The target is the XisI protein from Cyanobacteriota.

Target sequence: MDNVDRYSNLIKQLLQEYASYKSLNKDIERQFVCDTKNHHYQIVNMGWQNKIRVYGCTLHLDIKDGKIWIQHNTTEIEIAEKLVNLGVPKHDIVIGFHSPFKRKFTEYAVN

Starting nanobody, numbered sequentially along the chain: QGQLVESGGGLVQPGGSLRLSCADAGSTISIYIMGWYRQAPGKERELVARITPNGSTKYADFVKGRFTISRDNAKSTLYLQMNSLKPEDTAMYYCAKRPLLLPSPDNDYWGQGTRVTVSA

Computed backbone of the complex, before any changes:
């Protein structure tokens, strides 16, 4: 069985559910945006707060070379730990927002 | 989404056993933390047992080894095996599923409950 397909399905289920929850701030929308061919998976927030434009990616996962790369995470979610809890081995997770040097000091894969 | 439906409650004598089931019709439980809760009349709802997607469990202190939580992700079903039942276990028992990425209790999806009565 291909881990890429398994990880893609897992990420889609997880992020589609996350995006479906109603925000207490009705002026902020959470969207799941993805490219399932090239394996880019994002949550993007957009809206207005006190006359200030809110727009940005809060979570970005890629699948690269059979591993899940956490490229960006400004949420409070410990996404790597959640993926492990869902059965993803630590050696298939890369903390992409850390430099390669910093990754050596984590439990996760360097690349 | 989906709808959680509990079953397996009933009347049982002290020392008896019951097996509760909770099925998630039209949805999956595989990406959720699942839990059993109970509420006796006039009391707050309280945790009985919780199980993570990878099978890690946590039990309330009052369980003292008498209950076993388990899950079958392929059947989208959560179980609670209750042994050595006591009158103080009498309550409505509720199934809940908790979103993994938004694990606040306020985000739990709840079933309607199944009644357990333990009386001499």
């Amino acid at each position: 069985m291909d881990n890429v397909d398994r990880y893609s399905n897992l990420i889609k289920q997880l992020l589609q559910e996350y995006a479906s929850y109603k925000s207490l701030n009705k002026d902020i929308e959470r969207q799941f945006v993805c490219d399932t061919k090239n394996h880019h998976y994002q949550i993007v927030n957009m809206g207005w707060q006190n006359k200030i434009r809110v727009y940005g990616c809060t979570l970005h996962l890629d699948i690269k070379d059979g591993k899940i790369w956490i490229q960006h995470n400004t949420t409070e979610i410990e996404i790597a730990e959640k993926l492990v809890n869902l059965g993803v081995p630590k050696h298939d997770i890369v903390i992409g927002f850390h430099s390669p040097f910093k990754r050596k000091f984590t439990e996760y894969a360097v690349n | 989404q989906g709808q959680l439906v509990e079953s397996g409650g009933g009347l049982v004598q002290p020392g008896g056993s019951l097996r509760l089931s909770c099925a998630d019709a039209g949805s999956t439980i595989s990406i959720y933390i699942m839990g059993w809760y109970r509420q006796a009349p006039g009391k707050e709802r309280e945790l009985v047992a919780r199980i993570t997607p990878n099978g890690s469990t946590k039990y309330a202190d009052f369980v003292k080894g008498r209950f076993t939580i388990s899950r079958d992700n392929a059947k989208s079903t959560l179980y609670l095996q209750m042994n050595s039942l006591k009158p103080e276990d009498t309550a409505m028992y509720y199934c809940a599923k908790r979103p993994l990425l938004l694990p606040s209790p306020d985000n739990d999806y709840w079933g309607q409950g199944t009644r357990v009565t333990v009386s001499a």

All structures and binding effects described here are computed predictions, not measurements.

## Round 1: I31L and L101F

The binder mutations I31L in CDR1 and L101F in CDR3 are together predicted to weaken binding. In the starting design, I31 rests on target Q13, L14 and L86, while L101 nestles among target L14, Y18, I77, I79 and K82. Phenylalanine may be too bulky there, but the variant has no reliable pose to show it.

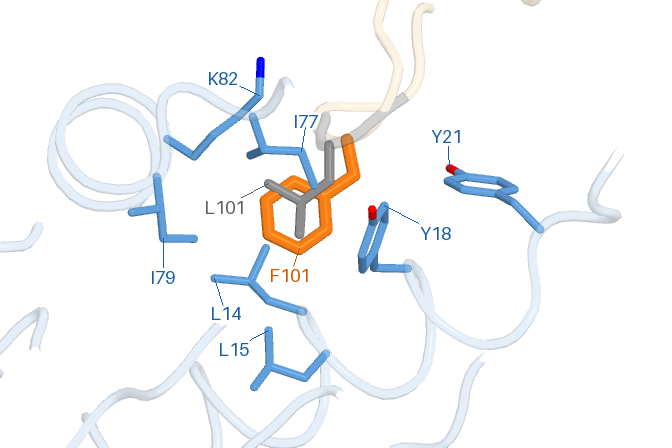
L101F beside target L14, Y18, I77, I79 and K82, with the old side chain gray, the new one orange and target residues blue. The close-ups each come from a single predicted structure, whose polar contacts are dashed; the text counts only contacts that most of the models share.

## Round 2: T28S and Y32H

With T28S and Y32H in CDR1, predicted binding is much stronger, and this design becomes the incumbent, the best so far. S28 grazes target Q13, whereas T28 has no steady partner. H32 keeps tyrosine's hydrogen bond and packing with target E17, and binder Y109 loses contact with target Y21. These contacts do not explain so large a gain, and neither mutation can be credited alone.

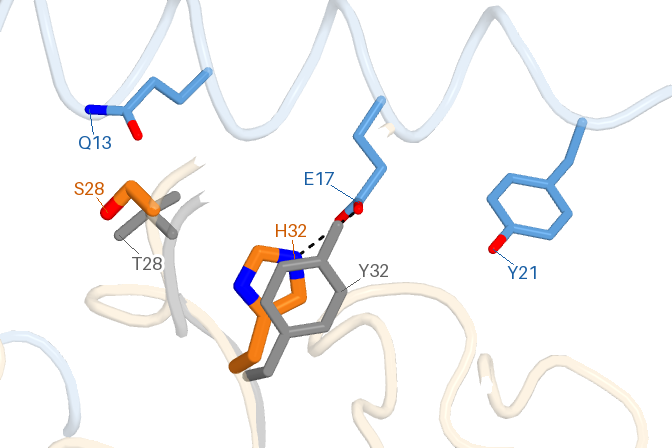
Y32H and T28S with target Q13, E17 and Y21.

## Round 3: H32K and L100Y

Combining H32K with L100Y in CDR3 weakens predicted binding. K32 trades the hydrogen bond to target E17 for a salt bridge. Y100 adds a hydrogen bond to the backbone of target K82 but lacks leucine's contact with target L14. Binder I31 also leaves target L86, and binder N54 loses its backbone bond to target N85. The losses may outweigh the new polar contacts.

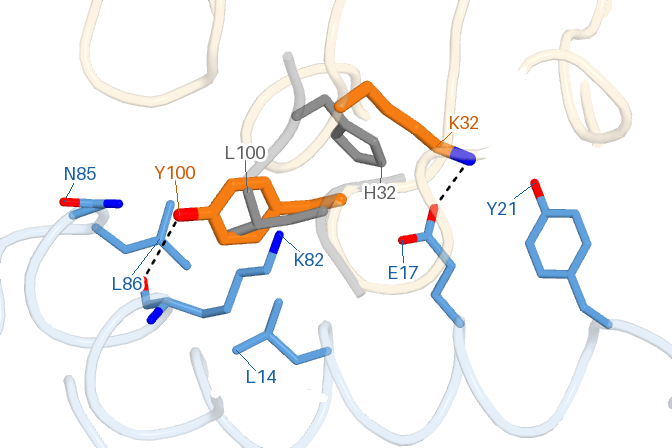
L100Y and H32K with target L14, E17, K82 and L86.

## Round 4: I31V

On its own, I31V is predicted to weaken binding. Valine touches the same target residues as isoleucine: Q13, L14 and L86. Being one carbon smaller, it may fill the space less well in this design, though the contacts show no clear cause.

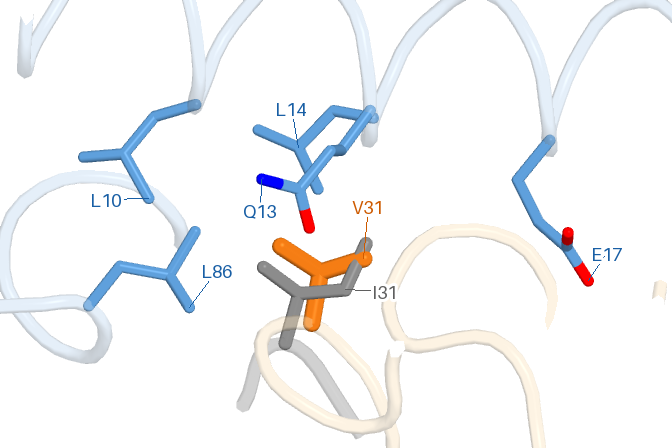
I31V with target Q13, L14 and L86.

## Round 5: L101Y

L101Y makes predicted binding much weaker. The model cannot place this variant with confidence. Leucine occupies a largely hydrophobic pocket around target L14, Y18, I77 and I79, and this result, like the one involving phenylalanine, suggests that an aromatic ring fits it poorly.

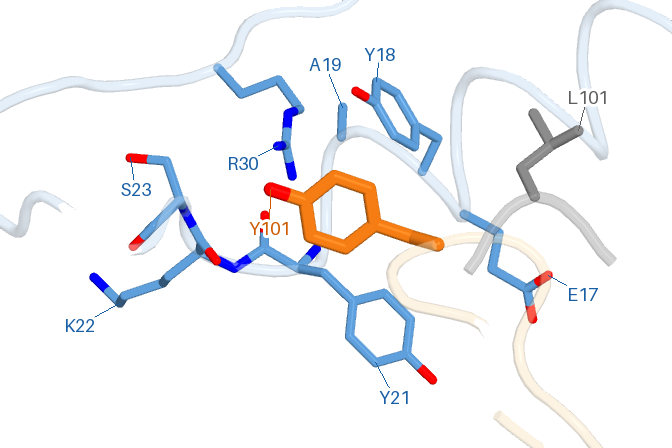
L101Y laid onto the earlier design's pose, with target E17, Y18, Y21 and R30.

## Round 6: S28Q and P53Q

S28Q, paired with P53Q in CDR2, is predicted to weaken binding greatly. In the incumbent, S28 brushes target Q13 and P53 lies against target L86. Removing proline could loosen CDR2, but the variant's position is too uncertain to separate the two effects.

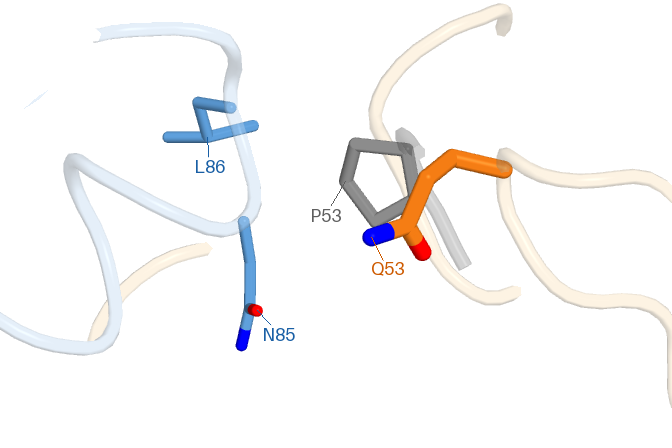
P53Q with target N85 and L86.

## Round 7: P103Q and N107R

The CDR3 mutations P103Q and N107R give much weaker predicted binding. Beforehand, P103 only grazes target K82, while N107 meets target Y21 through packing and a backbone hydrogen bond. No dependable pose emerges afterward, so a change in loop shape is only a possible explanation.

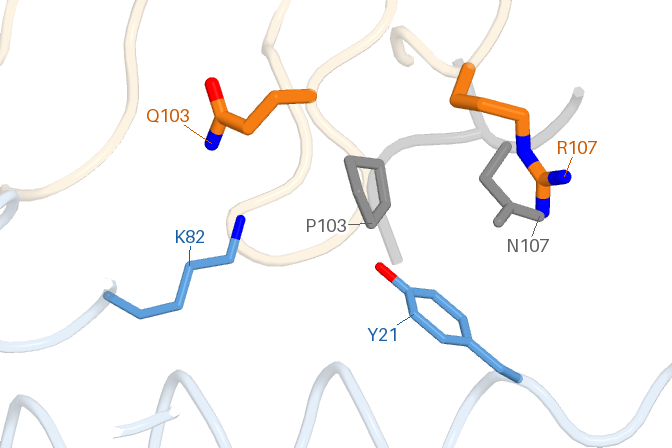
N107R and P103Q with target Y21 and K82.

## Round 8: T52L

T52L in CDR2 is predicted to strengthen binding and is carried forward. T52 has no steady target contact in the incumbent, whereas the longer leucine reaches target N85. Nearby, binder N54 gains a hydrogen bond to the backbone of target V84. The added packing plausibly settles CDR2 against the end of this helix.

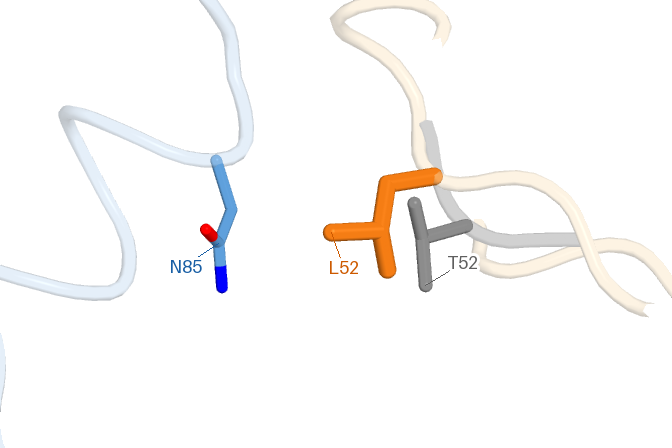
T52L with target N85.

## Round 9: I31V and D108T

I31V returns alongside D108T in CDR3, and predicted binding is stronger, so both join the incumbent. V31 retains target Q13, L14 and L86, and position 108 has no steady target contact before or after. Binder S28 gains a hydrogen bond to target Q13, and binder P99 now touches target E17.

Since I31V alone is unfavorable in round 4, the difference may come from D108T, from the presence of L52, or from their combination. A mutation has to be judged in its sequence context.

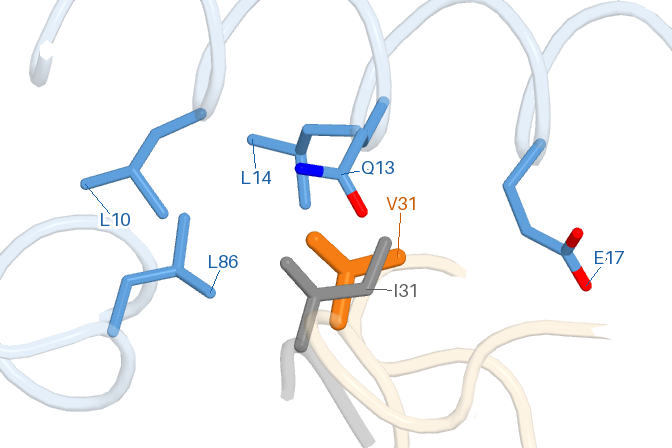
I31V with target L10, Q13, L14, E17 and L86.

## Round 10: N54Y and N107F

Predicted binding is much weaker with N54Y and N107F. Y54 keeps the backbone pairing with target N85 and leans on target L86 and G87, but loses the hydrogen bond to target V84. F107 contacts target Y21, as asparagine does. Hydrogen bonds from binder S28 to target Q13 and binder L100 to target K82 also disappear, suggesting a wider disturbance.

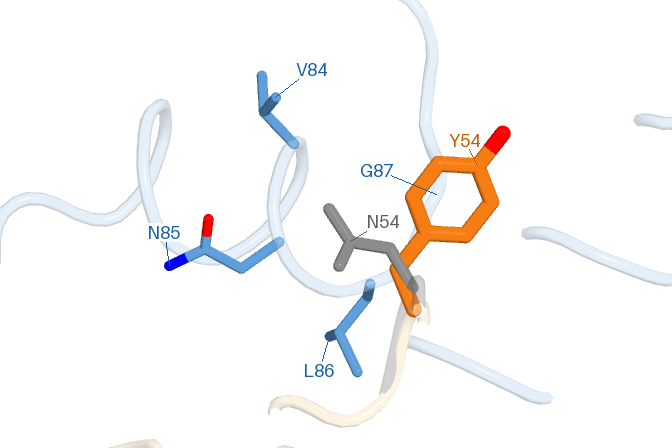
N54Y with target V84, N85, L86 and G87.

## Round 11: V31L and H32Y

Together, V31L and H32Y sharply weaken predicted binding. L31 adds target E17 to valine's contacts, but Y32 loses histidine's hydrogen bond and hardly reaches E17. Binder P99 comes away from target E17 and Y21. Tyrosine does bond to E17 in the starting design, so the trouble may be crowding beside L31.

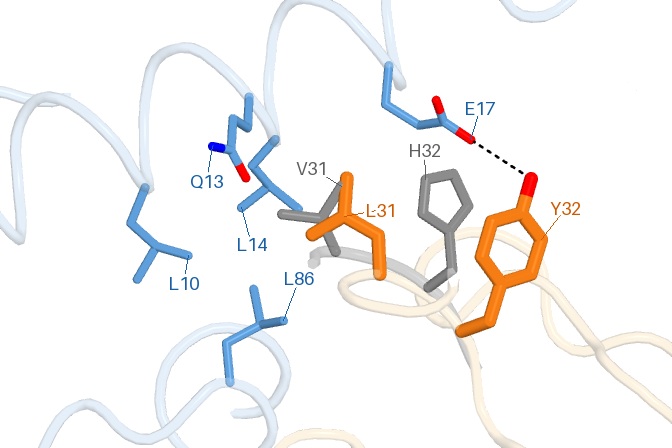
V31L and H32Y with target Q13, L14, E17 and L86.

## Round 12: S30P and N54T

S30P in CDR1 and N54T are predicted to make binding much weaker. S30 only skims target Q13 and L86, while N54 bonds to the backbone of target V84 and N85. The variant cannot be positioned reliably. Proline might distort CDR1, or threonine might fall short of asparagine's reach.

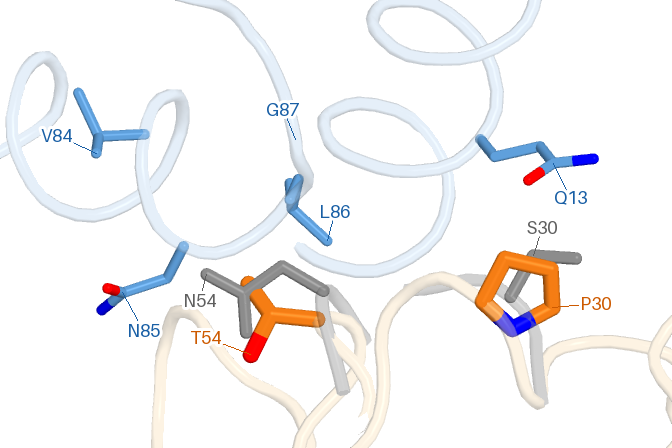
N54T and S30P with target Q13, V84, N85 and L86.

## Round 13: P53E

P53E alone greatly weakens predicted binding. Glutamate keeps proline's contact with target L86 and adds target N85, but its neighbors suffer: binder L52 leaves N85, and binder N54 loses its hydrogen bonds to target V84 and N85. Proline's rigid ring probably holds the loop in the shape those neighbors need.

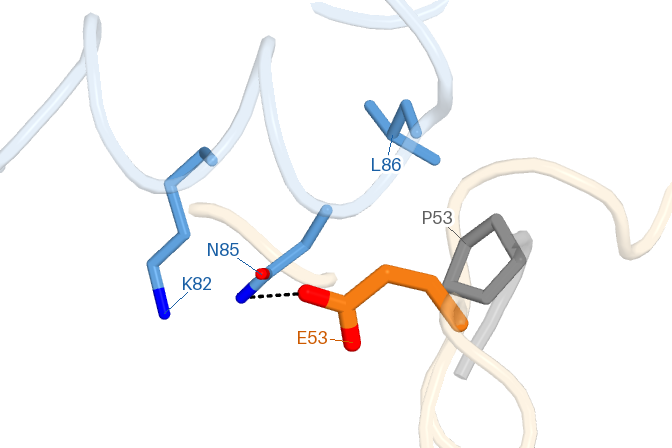
P53E with target K82, N85 and L86.

## Round 14: P53S and L100I

With P53S and L100I, predicted binding is much weaker. S53 makes only glancing contact with target N85 and L86. I100 keeps target L14, L86 and the backbone bond to K82, but no longer packs against K82 or N85. Binder S28, L52 and N54 lose contacts too. A looser CDR2 and isoleucine's branching near the backbone could both contribute.

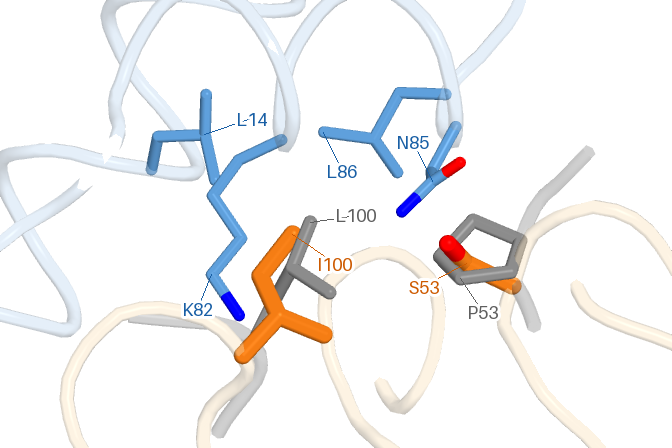
L100I and P53S with target L14, K82, N85 and L86.

## Round 15: V31E and N107S

The pair V31E and N107S is predicted to weaken binding severely. V31 normally sits against target Q13, L14 and L86, and N107 against target Y21. Burying a charge beside leucines is likely costly, although there is no trustworthy pose to confirm that cause.

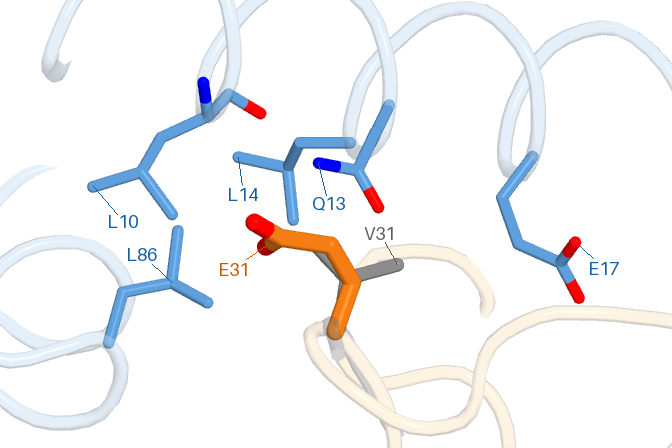
V31E laid onto the earlier design's pose, with target Q13, L14, E17 and L86.

## Round 16: V31Y and L52T

V31Y with L52T leaves predicted binding much weaker. Y31 keeps valine's partners and extends to target L10, while T52 gives up target N85. Binder S28 and N54 lose their hydrogen bonds to target Q13 and V84, respectively, and binder L100 leaves target L14. Undoing round 8 probably explains part of the loss, and the large ring may displace its neighbors.

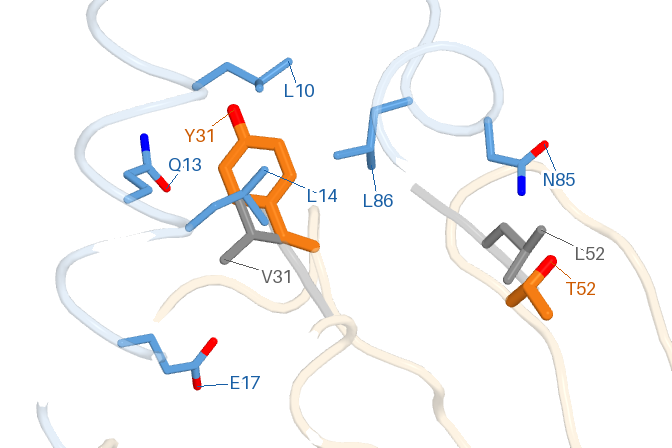
V31Y and L52T with target L10, Q13, L14, N85 and L86.

## Round 17: L100Y

Tested alone, L100Y is predicted to weaken binding greatly. Leucine spans target L14, K82, N85 and L86, bridging two helices. Tyrosine retains only the packing with K82 and L86 and loses the backbone hydrogen bond to K82. Binder S28, V31 and L52 also lose contacts, as might happen if the ring pries the surfaces apart.

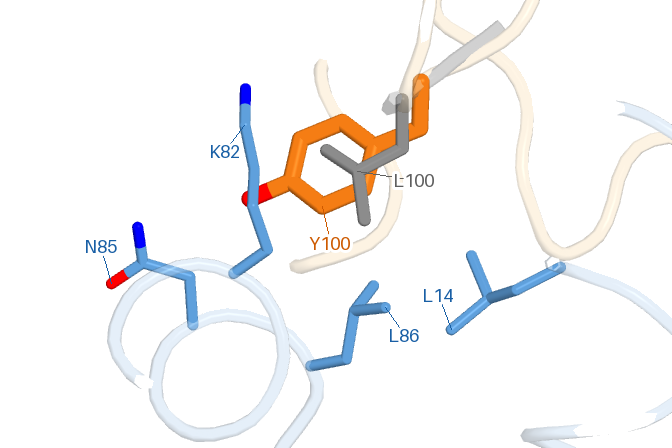
L100Y with target L14, K82, N85 and L86.

## Round 18: L100T

L100T gives much weaker predicted binding. No convincing bound arrangement is found. Threonine is shorter and more polar than leucine, so it probably cannot cover the hydrophobic surface of target L14 and L86.

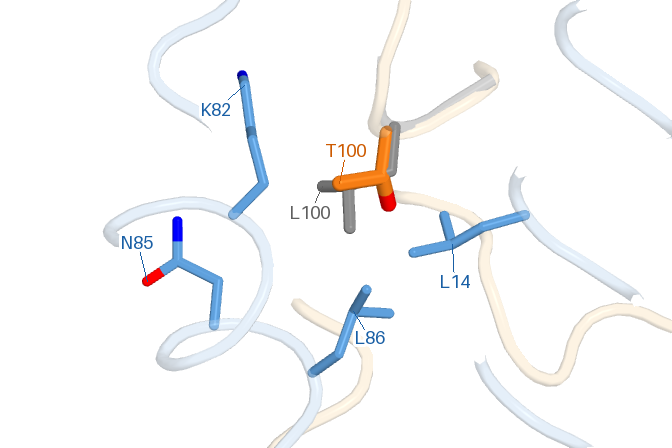
L100T with target L14, K82, N85 and L86.

## Round 19: N54D

After N54D, predicted binding is much weaker. Aspartate preserves the packing and backbone pairing with target N85 but loses the hydrogen bond to target V84. A likely reason is that asparagine's amide can donate a hydrogen to a backbone carbonyl, whereas a carboxylate cannot. Binder S28 also loses its bond to target Q13, and binder L52 leaves N85.

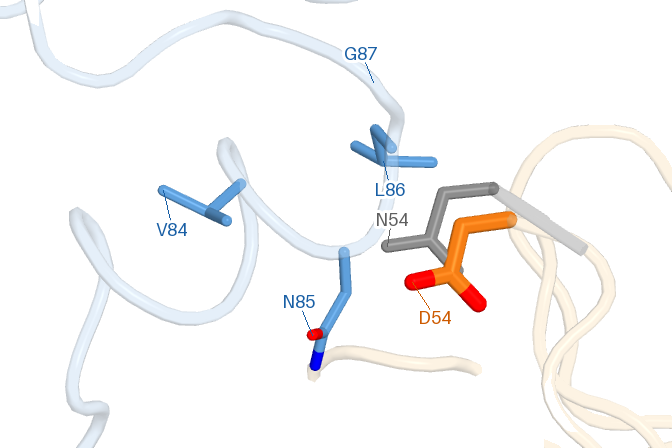
N54D with target V84, N85, L86 and G87.

## What the predictions favor

The best design is the incumbent from round 9, carrying T28S, I31V, Y32H, T52L and D108T. Its predicted binding is much stronger than that of the starting nanobody, and its interface is modelled with confidence.

Final sequence: QGQLVESGGGLVQPGGSLRLSCADAGSSISVHIMGWYRQAPGKERELVARILPNGSTKYADFVKGRFTISRDNAKSTLYLQMNSLKPEDTAMYYCAKRPLLLPSPDNTYWGQGTRVTVSA

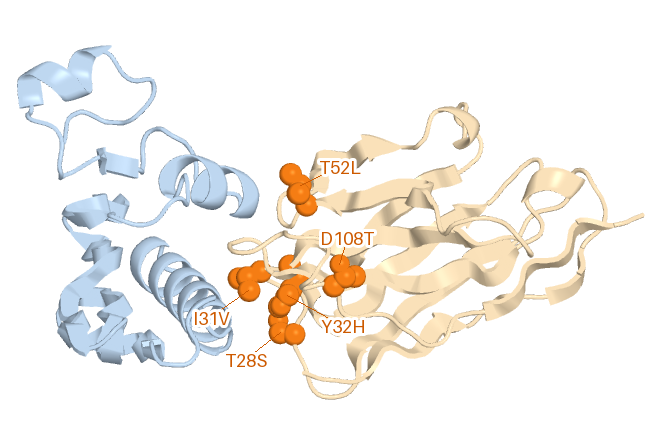
The final complex, with the target pale blue, the binder pale orange and side chains that differ from the start as orange spheres.

In CDR3, the predictions favor leucines: L100 bridges target L14 and L86, and L101 fills the pocket around target Y18, I77 and I79. Binder P99, L102 and N107 gather around target Y21. In CDR2, they favor a leucine at 52 that reaches target N85, a rigid proline at 53, and an asparagine at 54 that can donate a hydrogen bond to the target backbone.

In CDR1, the favored combination is a small polar S28 bonding to target Q13, a compact hydrophobic residue at 31, and H32 bonding to target E17. This preference, like that for T108, rests mostly on paired mutations.

The predictions argue against aromatic rings at binder positions 100 and 101, a short polar residue at 100, replacing P53 and removing the amide at 54. Less directly, they also disfavor charge or a large ring at 31.